Redesigning a nanobody against ribosomal protein eS17

The target is small ribosomal subunit protein eS17 from Nitrososphaerota.

Target sequence: MGKVRTRKVKVLAKEILERYPNEISRSFEENKTLAGKLLKGQVSKKLRNRVAGYLTALAKRLEEKQKKEAESVTTSEEGLGLKEGTI

Starting nanobody, numbered sequentially along the chain: QVQLQESGGGLVQPGGSLRLSCAASGRTISGYNASWFRQAPGKEREFVATATGIGGSTFYADSVQGRFTVSRDNAKNTVYLQMNSLKPEDTAVYYCAIGDVFRSIREPDYWGQGTQVTVSS

Predicted starting complex, target first:
């Protein structure tokens, strides 16, 4: 369960996700640049970096989940140790 | 109301190619995983390919890896499946599907009606 600042990070990240999902990547530096452009003048550098970190972590977790789901070793066996949490 | 409409299916000889299209309406596909599944007669529906809604990654079932290419054009609200080097085993009804990026790519939210692909001499 997150703090109020954590909820604000999630809200901003979700807005970026909804509008520019294909620009989000697994690279923190790329996501920091993206968040800086989209949130310019709206948030502090600290909040921007937290948004970028959230997007980076999300992209990595989703890719790992989706890679496993695509493999012949199916999601029916994934209850044992899926590293990425459910969001 | 989300609707997905597949097209491009047909009869093709082994070794041939087809390009399937899936036009979405009622909702943008931006932010959704876009997938193709197929179902041969008497078999369960199986995963074929996904173009992810985040990060732009693609994933394929082993049986089509290297032969099929999934892509998406969010501006046209359309998903594509390029099928090369087709084999008789690829004969099936092909379904387009989209799902929220947090859902399993094997359990999409919305499905199309399907388009028949037949690979035969």
């Amino acid at each position: 369960m997150g703090k109020v600042r954590t909820r604000k990070v999630k809200v901003l990240a979700k807005e970026i996700l909804e509008r520019y999902p294909n620009e989000i990547s697994r690279s923190f530096e790329e996501n920091k640049t993206l968040a800086g452009k989209l949130l310019k003048g709206q948030v502090s550098k600290k909040l921007r970096n937290r948004v970028a970190g959230y997007l980076t972590a999300l992209a990595k977790r989703l890719e790992e989940k989706q890679k496993k789901e695509a493999e012949s070793v199916t999601t029916s066996e994934e209850g044992l140790g899926l590293k990425e949490g459910t969001i | 109301q989300v609707q997905l409409q597949e097209s491009g299916g047909g009869l093709v000889q082994p070794g041939g190619s087809l390009r399937l299209s899936c036009a979405a309406s009622g909702r943008t596909i931006s932010g959704y995983n876009a997938s193709w599944f197929r179902q041969a007669p008497g078999k369960e529906r199986e995963f074929v390919a996904t173009a992810t809604g985040i990060g732009g990654s693609t994933f394929y079932a082993d049986s089509v890896q290297g032969r099929f290419t999934v892509s998406r054009d969010n501006a046209k609200n359309t998903v594509y499946l390029q099928m090369n080097s087709l084999k008789p085993e690829d004969t099936a009804v092909y379904y387009c599907a989209i799902g929220d990026v947090f859902r399993s790519i094997r359990e999409p939210d919305y499905w199309g009606q399907g388009t028949q692909v037949t690979v035969s001499s």

All structures and binding changes here are computed predictions, not measurements.

Mutant 1. With G55R and F59R in CDR2 and S104D in CDR3, predicted binding is much weaker than for the starting nanobody, our first baseline. Binder Phe59 originally lies against Glu63, Gln66, Lys67 and Ala70 on a target helix, while Gly55 and Ser104 only graze the target. Losing that aromatic surface may hurt, but the mutant cannot be placed reliably, so the cause remains open.

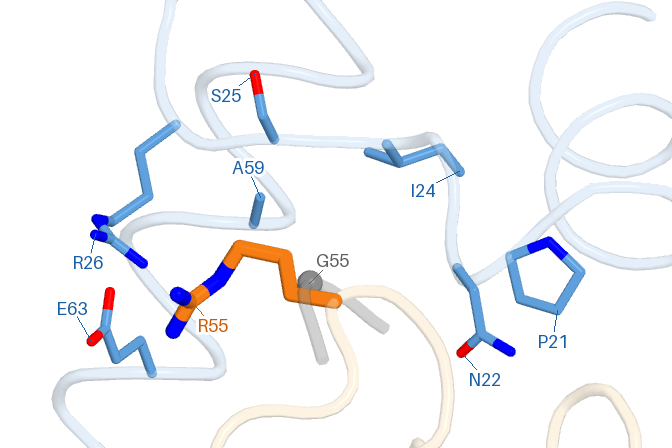
G55R overlaid on the baseline pose near target Ile24, Arg26 and Glu63, with the old side chain gray, the new one orange and target residues blue. Throughout, dashed lines are the polar contacts of just the one model drawn; the text follows the consensus of the predictions, so the two can differ.

Mutant 2. S57I, F59D and I105L together make predicted affinity fall sharply. In the baseline, binder Ile105 rests on target Gln66, Glu69 and Ala70, along the helix that Phe59 also covers. No dependable pose emerges, though trading the ring for aspartate plausibly removes packing and puts a negative charge near target Glu63.

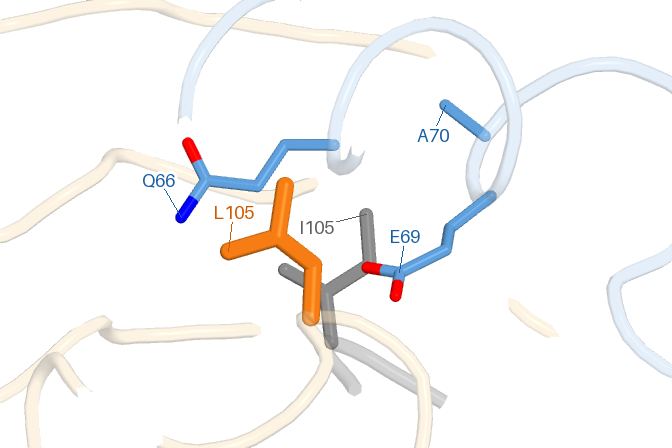
I105L overlaid on the baseline pose beside target Gln66, Glu69 and Ala70.

Mutant 3. I105V alone is predicted to bind worse. Valine keeps isoleucine's branched shape but is one carbon smaller. Its contacts are uncertain, yet the result suggests that the binder needs isoleucine's full reach to cover target Gln66, Glu69 and Ala70.

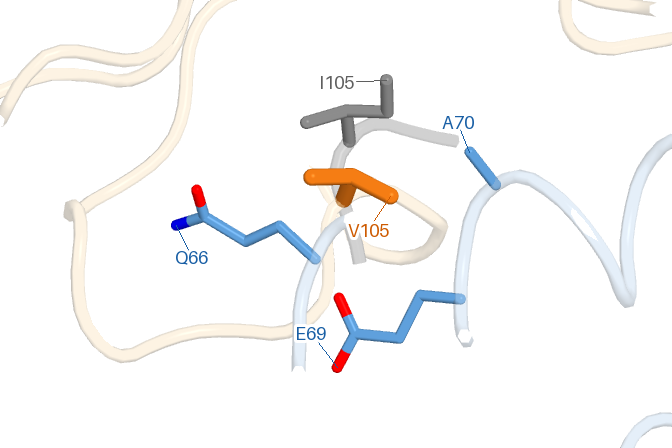
I105V with target Gln66, Glu69 and Ala70.

Mutant 4. Combining G31E in CDR1 with F102I and I105K sends computed binding far down. Baseline Phe102 sits against three target leucines, Leu17, Leu58 and Leu62. Shrinking it while putting a charge at binder position 105 could disturb both of CDR3's hydrophobic contacts, although there is no trustworthy structure to confirm this.

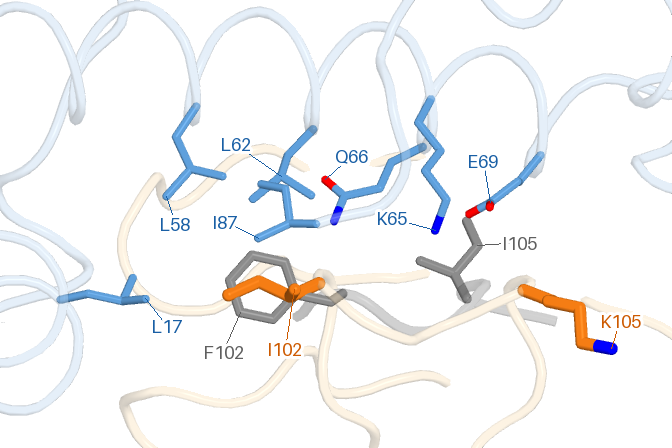
F102I and I105K overlaid on the baseline pose near target Leu17, Leu58, Leu62 and Glu69.

Mutant 5. G53P, I54V and F102L make predicted binding much stronger, and all three enter the baseline. The nanobody shifts, and its Pro53 settles against target Pro21 and Asn22, which glycine only brushed. Binder Val54 keeps target Ile24 and Leu62, trading Leu17 for Pro21 and Ala59, while Leu102 retains only Leu17. Binder Ser57 and the Gly55 backbone gain hydrogen bonds to target Arg26, though Phe59 leaves Ala70. Proline may help by adding nonpolar surface and stiffening CDR2, but the three replacements cannot be credited separately.

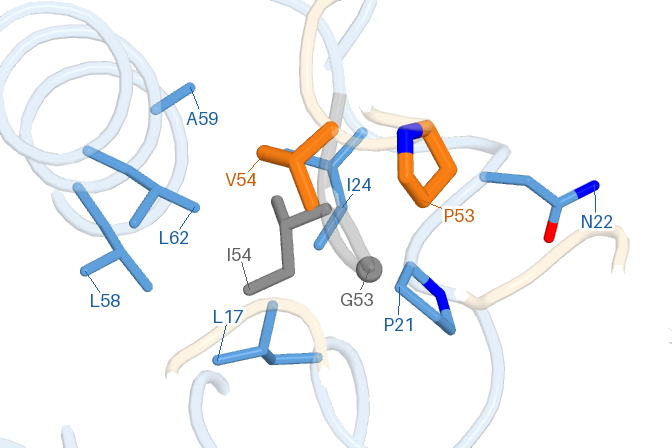
I54V and G53P among target Pro21, Asn22, Ile24, Ala59 and Leu62.

Mutant 6. The combination of F59L, L102D and R106K underperforms the new baseline by a wide margin in silico. Binder Leu102 normally touches target Leu17, and Arg106 hydrogen-bonds to the backbone of target Glu69 and Ala70. The mutant's placement is unresolved, but aspartate is a poor partner for leucine, and lysine offers fewer hydrogen-bonding options than arginine.

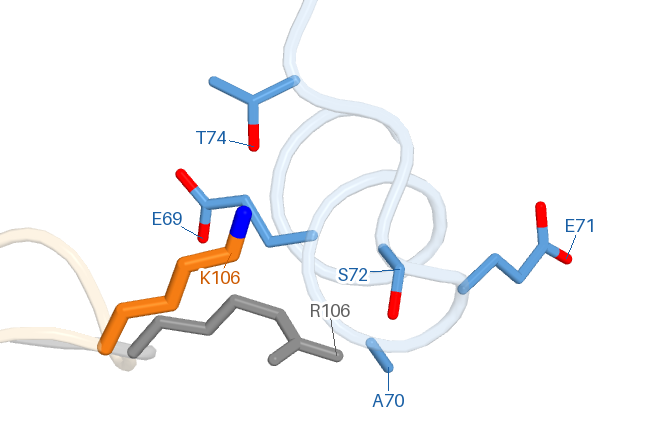
R106K overlaid on the baseline pose near target Glu69, Ala70 and Ser72.

Mutant 7. With G31A, L102F and S104A, predicted affinity falls steeply, and no clear binding arrangement remains. Baseline Gly31 and Ser104 make only glancing contact, while Leu102 meets target Leu17. Phenylalanine occupies position 102 in the starting design, so either it suits the shifted pose less well or the alanines carry a cost.

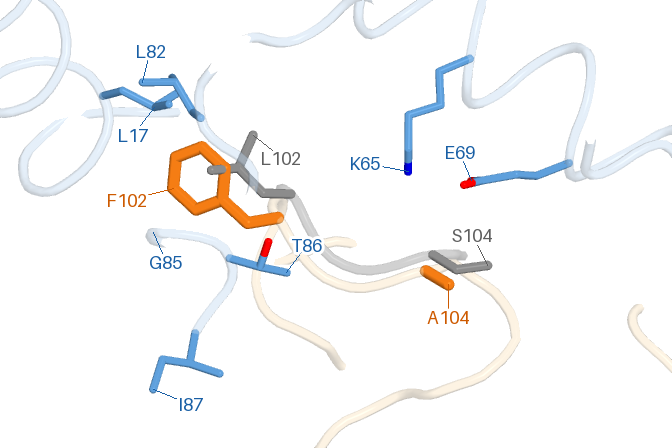
L102F and S104A overlaid on the baseline pose near target Leu17, Lys65 and Glu69.

Mutant 8. T52I, I105L and R106G give a nanobody that is predicted to bind far worse. Its new contacts cannot be read with confidence. Glycine removes the arginine side chain beside target Glu69, Ala70 and Ser72, and leucine moves the branch point at binder position 105, so CDR3 may lose its fit along the helix.

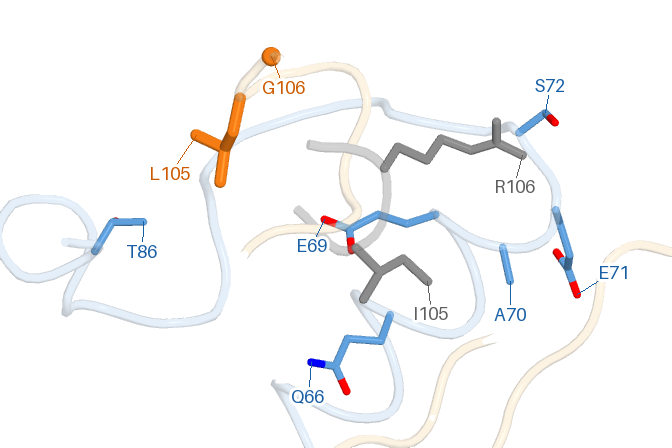
I105L and R106G overlaid on the baseline pose beside target Gln66, Glu69, Ala70 and Ser72.

Mutant 9. After the single replacement D100R, computed binding goes down. Neither aspartate nor arginine at this CDR3 position holds a steady contact with the target. Elsewhere, binder Ser104 gains a hydrogen bond to target Glu69, and Arg106 loses its packing against target Ser72. These indirect changes do not clearly explain the decline.

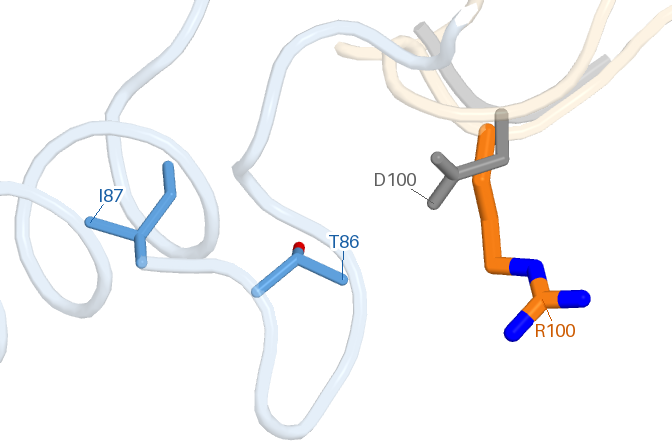
D100R with target Thr86 and Ile87.

Mutant 10. S30Q, V101F and L102I leave predicted binding much weaker. Baseline Val101 hydrogen-bonds to target Gln66 through its backbone, next to the contact between binder Leu102 and target Leu17. A bulky ring beside a differently branched neighbor might distort this stretch of CDR3, but the modelled complex is too uncertain to tell.

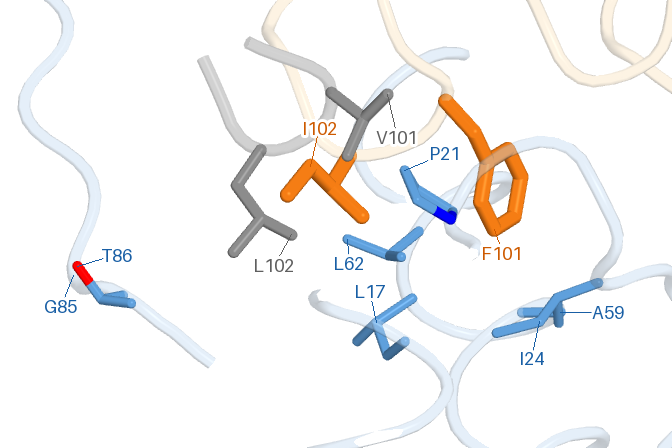
V101F and L102I near target Leu17, Pro21, Ile24 and Leu62.

Mutant 11. With G55R, L102I and R103P, the nanobody heavily underperforms in silico and finds no convincing pose. The backbone of baseline Gly55 hydrogen-bonds to target Ile24 and Arg26. Arginine here would bring a positive charge toward Arg26, while proline could constrain CDR3 unfavorably; isoleucine may also contribute.

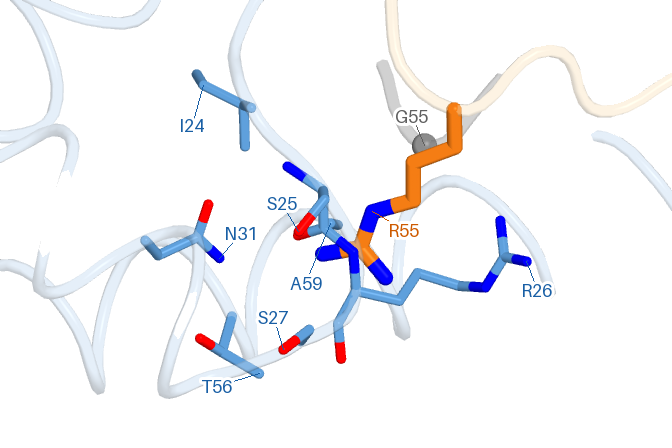
G55R overlaid on the baseline pose beside target Ile24, Ser25 and Arg26.

Mutant 12. G55Y on its own makes predicted affinity rise, and it joins the baseline. In place of glycine's backbone bonds, binder Tyr55 spreads across target Ile24, Ser25, Arg26, Ala59 and Glu63 and hydrogen-bonds to the Lys60 backbone. A broad ring with a polar tip seems well suited to bridging this loop and helix. The pose adjusts: binder Val54 exchanges target Ile24, Ala59 and Leu62 for Leu17, and the Ser30 backbone bonds to target Asn22. Binder Asp100 now lies close to another negative charge, target Glu18.

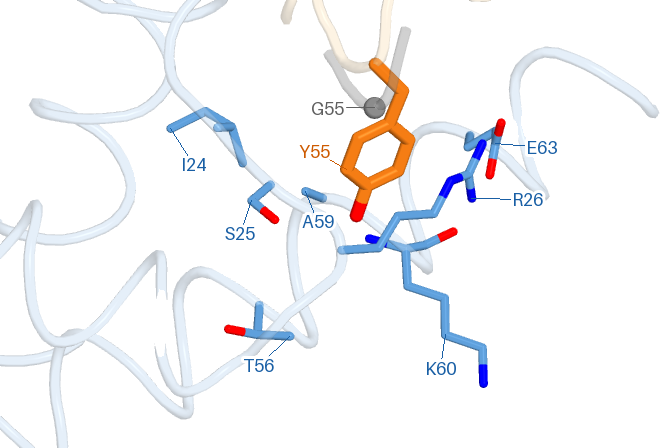
G55Y among target Ile24, Ser25, Arg26, Ala59, Lys60 and Glu63.

Mutant 13. The set G31T, G56S and D100R is predicted to bind better and is carried forward. Binder Thr31 presses on target Pro21, which glycine scarcely reached, while Ser56 makes no lasting contact. Binder Val101 gains packing against target Leu17 but loses its bond to Gln66. Arg100 only skims target Glu18, so any benefit probably comes from relieving repulsion. That would fit mutant 9, whose baseline has no such charge conflict to relieve, although D100R is not isolated here.

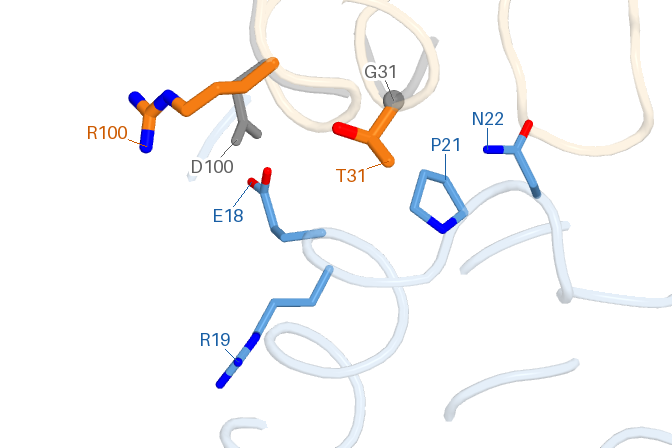
G31T and D100R near target Glu18, Arg19, Pro21 and Asn22.

Mutant 14. Under S30L, L102P and R103A, computed binding drops a long way. By now binder Leu102 nestles against target Lys14, Leu17 and Glu18, the Ser30 backbone bonds to target Asn22, and Arg103 has no regular partner. Proline could both shorten the reach of position 102 and bend the loop, but no reliable pose is available to check.

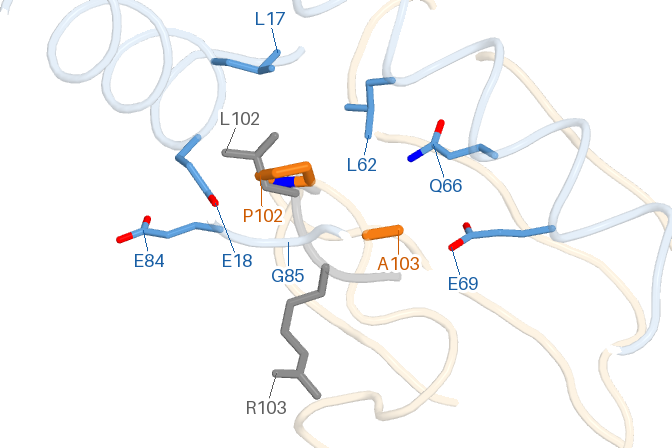
L102P and R103A overlaid on the baseline pose near target Leu17, Glu18 and Leu62.

Mutant 15. V54M, Y55I and S104N produce a large fall in predicted affinity. Binder Ile55 merely brushes target Ile24, giving up tyrosine's broad packing and hydrogen bond. Met54 meets target Leu62 instead of Leu17 and Pro21, and Asn104 touches target Glu69 without serine's hydrogen bond. Some earlier contacts return, including binder Phe59 on target Ala70, but they apparently cannot offset the losses.

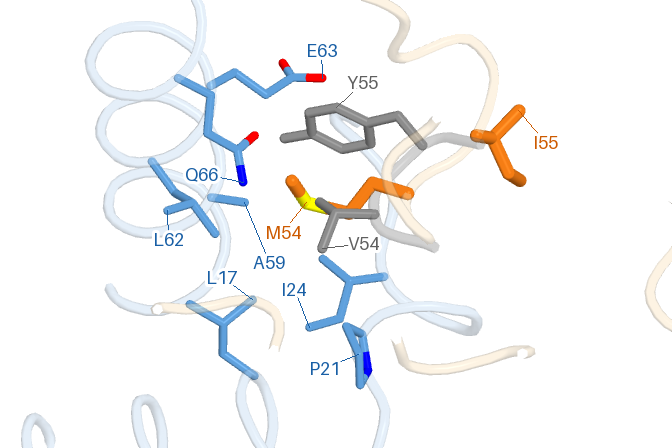
Y55I and V54M near target Leu17, Pro21, Ile24 and Leu62.

Mutant 16. With S104Y alone, predicted binding is far weaker. Baseline Ser104 hydrogen-bonds to target Glu69. Tyrosine also has a hydroxyl, but carries it much farther out on a rigid ring. Crowding or loss of that bond is a reasonable inference, though the mutant's position on the target is uncertain.

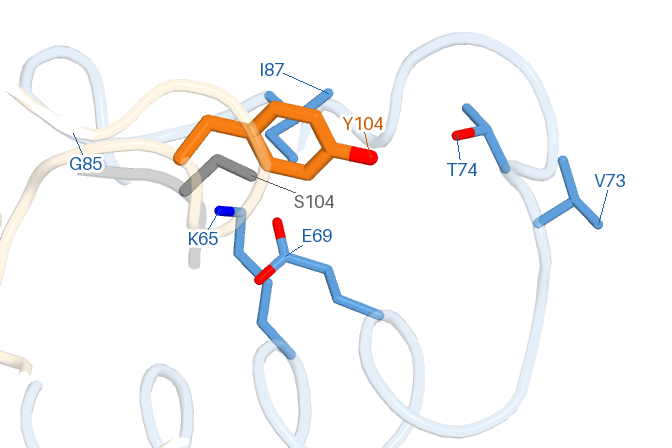
S104Y overlaid on the baseline pose beside target Lys65, Glu69 and Val73.

Mutant 17. Y55N, L102I and S104G together are predicted to bind much worse, with no well-defined complex. Asparagine probably cannot span the target surface from Ile24 to Glu63 as tyrosine does. Isoleucine changes the shape offered to target Leu17, and glycine removes the hydroxyl available to target Glu69.

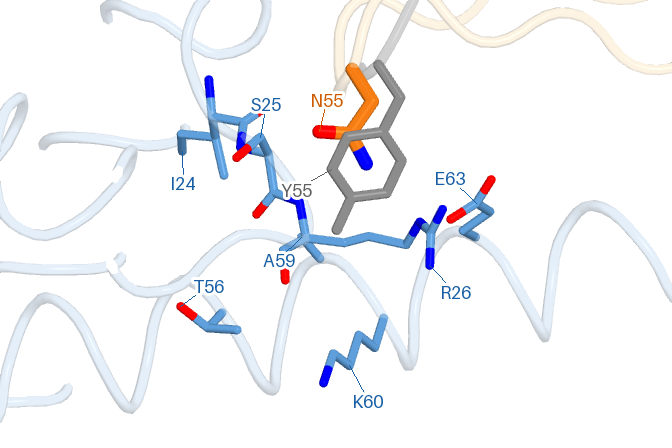
Y55N with target Ile24, Arg26, Ala59, Lys60 and Glu63.

The best design overall is mutant 13, with much stronger predicted binding than the starting nanobody. It carries G31T, G53P, I54V, G55Y, G56S, D100R and F102L.

Final sequence: QVQLQESGGGLVQPGGSLRLSCAASGRTISTYNASWFRQAPGKEREFVATATPVYSSTFYADSVQGRFTVSRDNAKNTVYLQMNSLKPEDTAVYYCAIGRVLRSIREPDYWGQGTQVTVSS

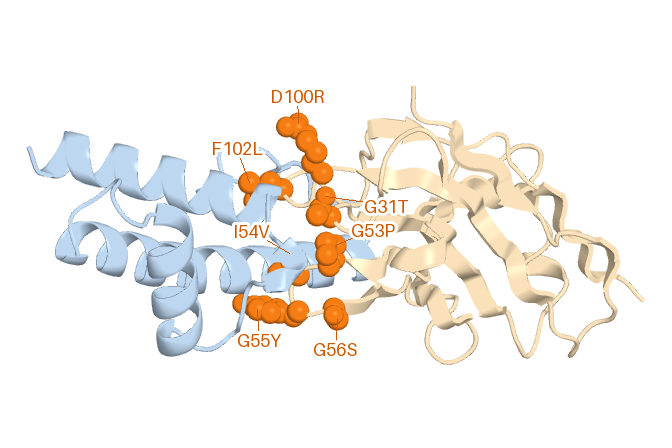
The whole final complex, with the target pale blue, the binder pale orange and side chains that differ from the start as orange spheres.

For this target, the predictions favor compact, largely nonpolar side chains around its Leu17 and Pro21, supplied by binder Thr31, Pro53, Val54, Val101 and Leu102. They favor tyrosine at binder position 55, the only replacement that helps when tested alone, to bridge the target's Ile24 loop and neighboring helix. Along target Glu63 to Val73, they favor keeping binder Phe47, Phe59 and Ile105 for packing, with Ser57, a small polar Ser104 and Arg106 providing hydrogen bonds.

The clearest things to avoid in the binder are shortening Ile105 to valine and enlarging Ser104 to tyrosine, since each lowers predicted affinity alone. Evidence from combined replacements is less certain, but it argues against removing the rings at 55 and 59, exchanging Leu102 once the pose has shifted, or keeping an acidic residue at 100 when it lies near target Glu18.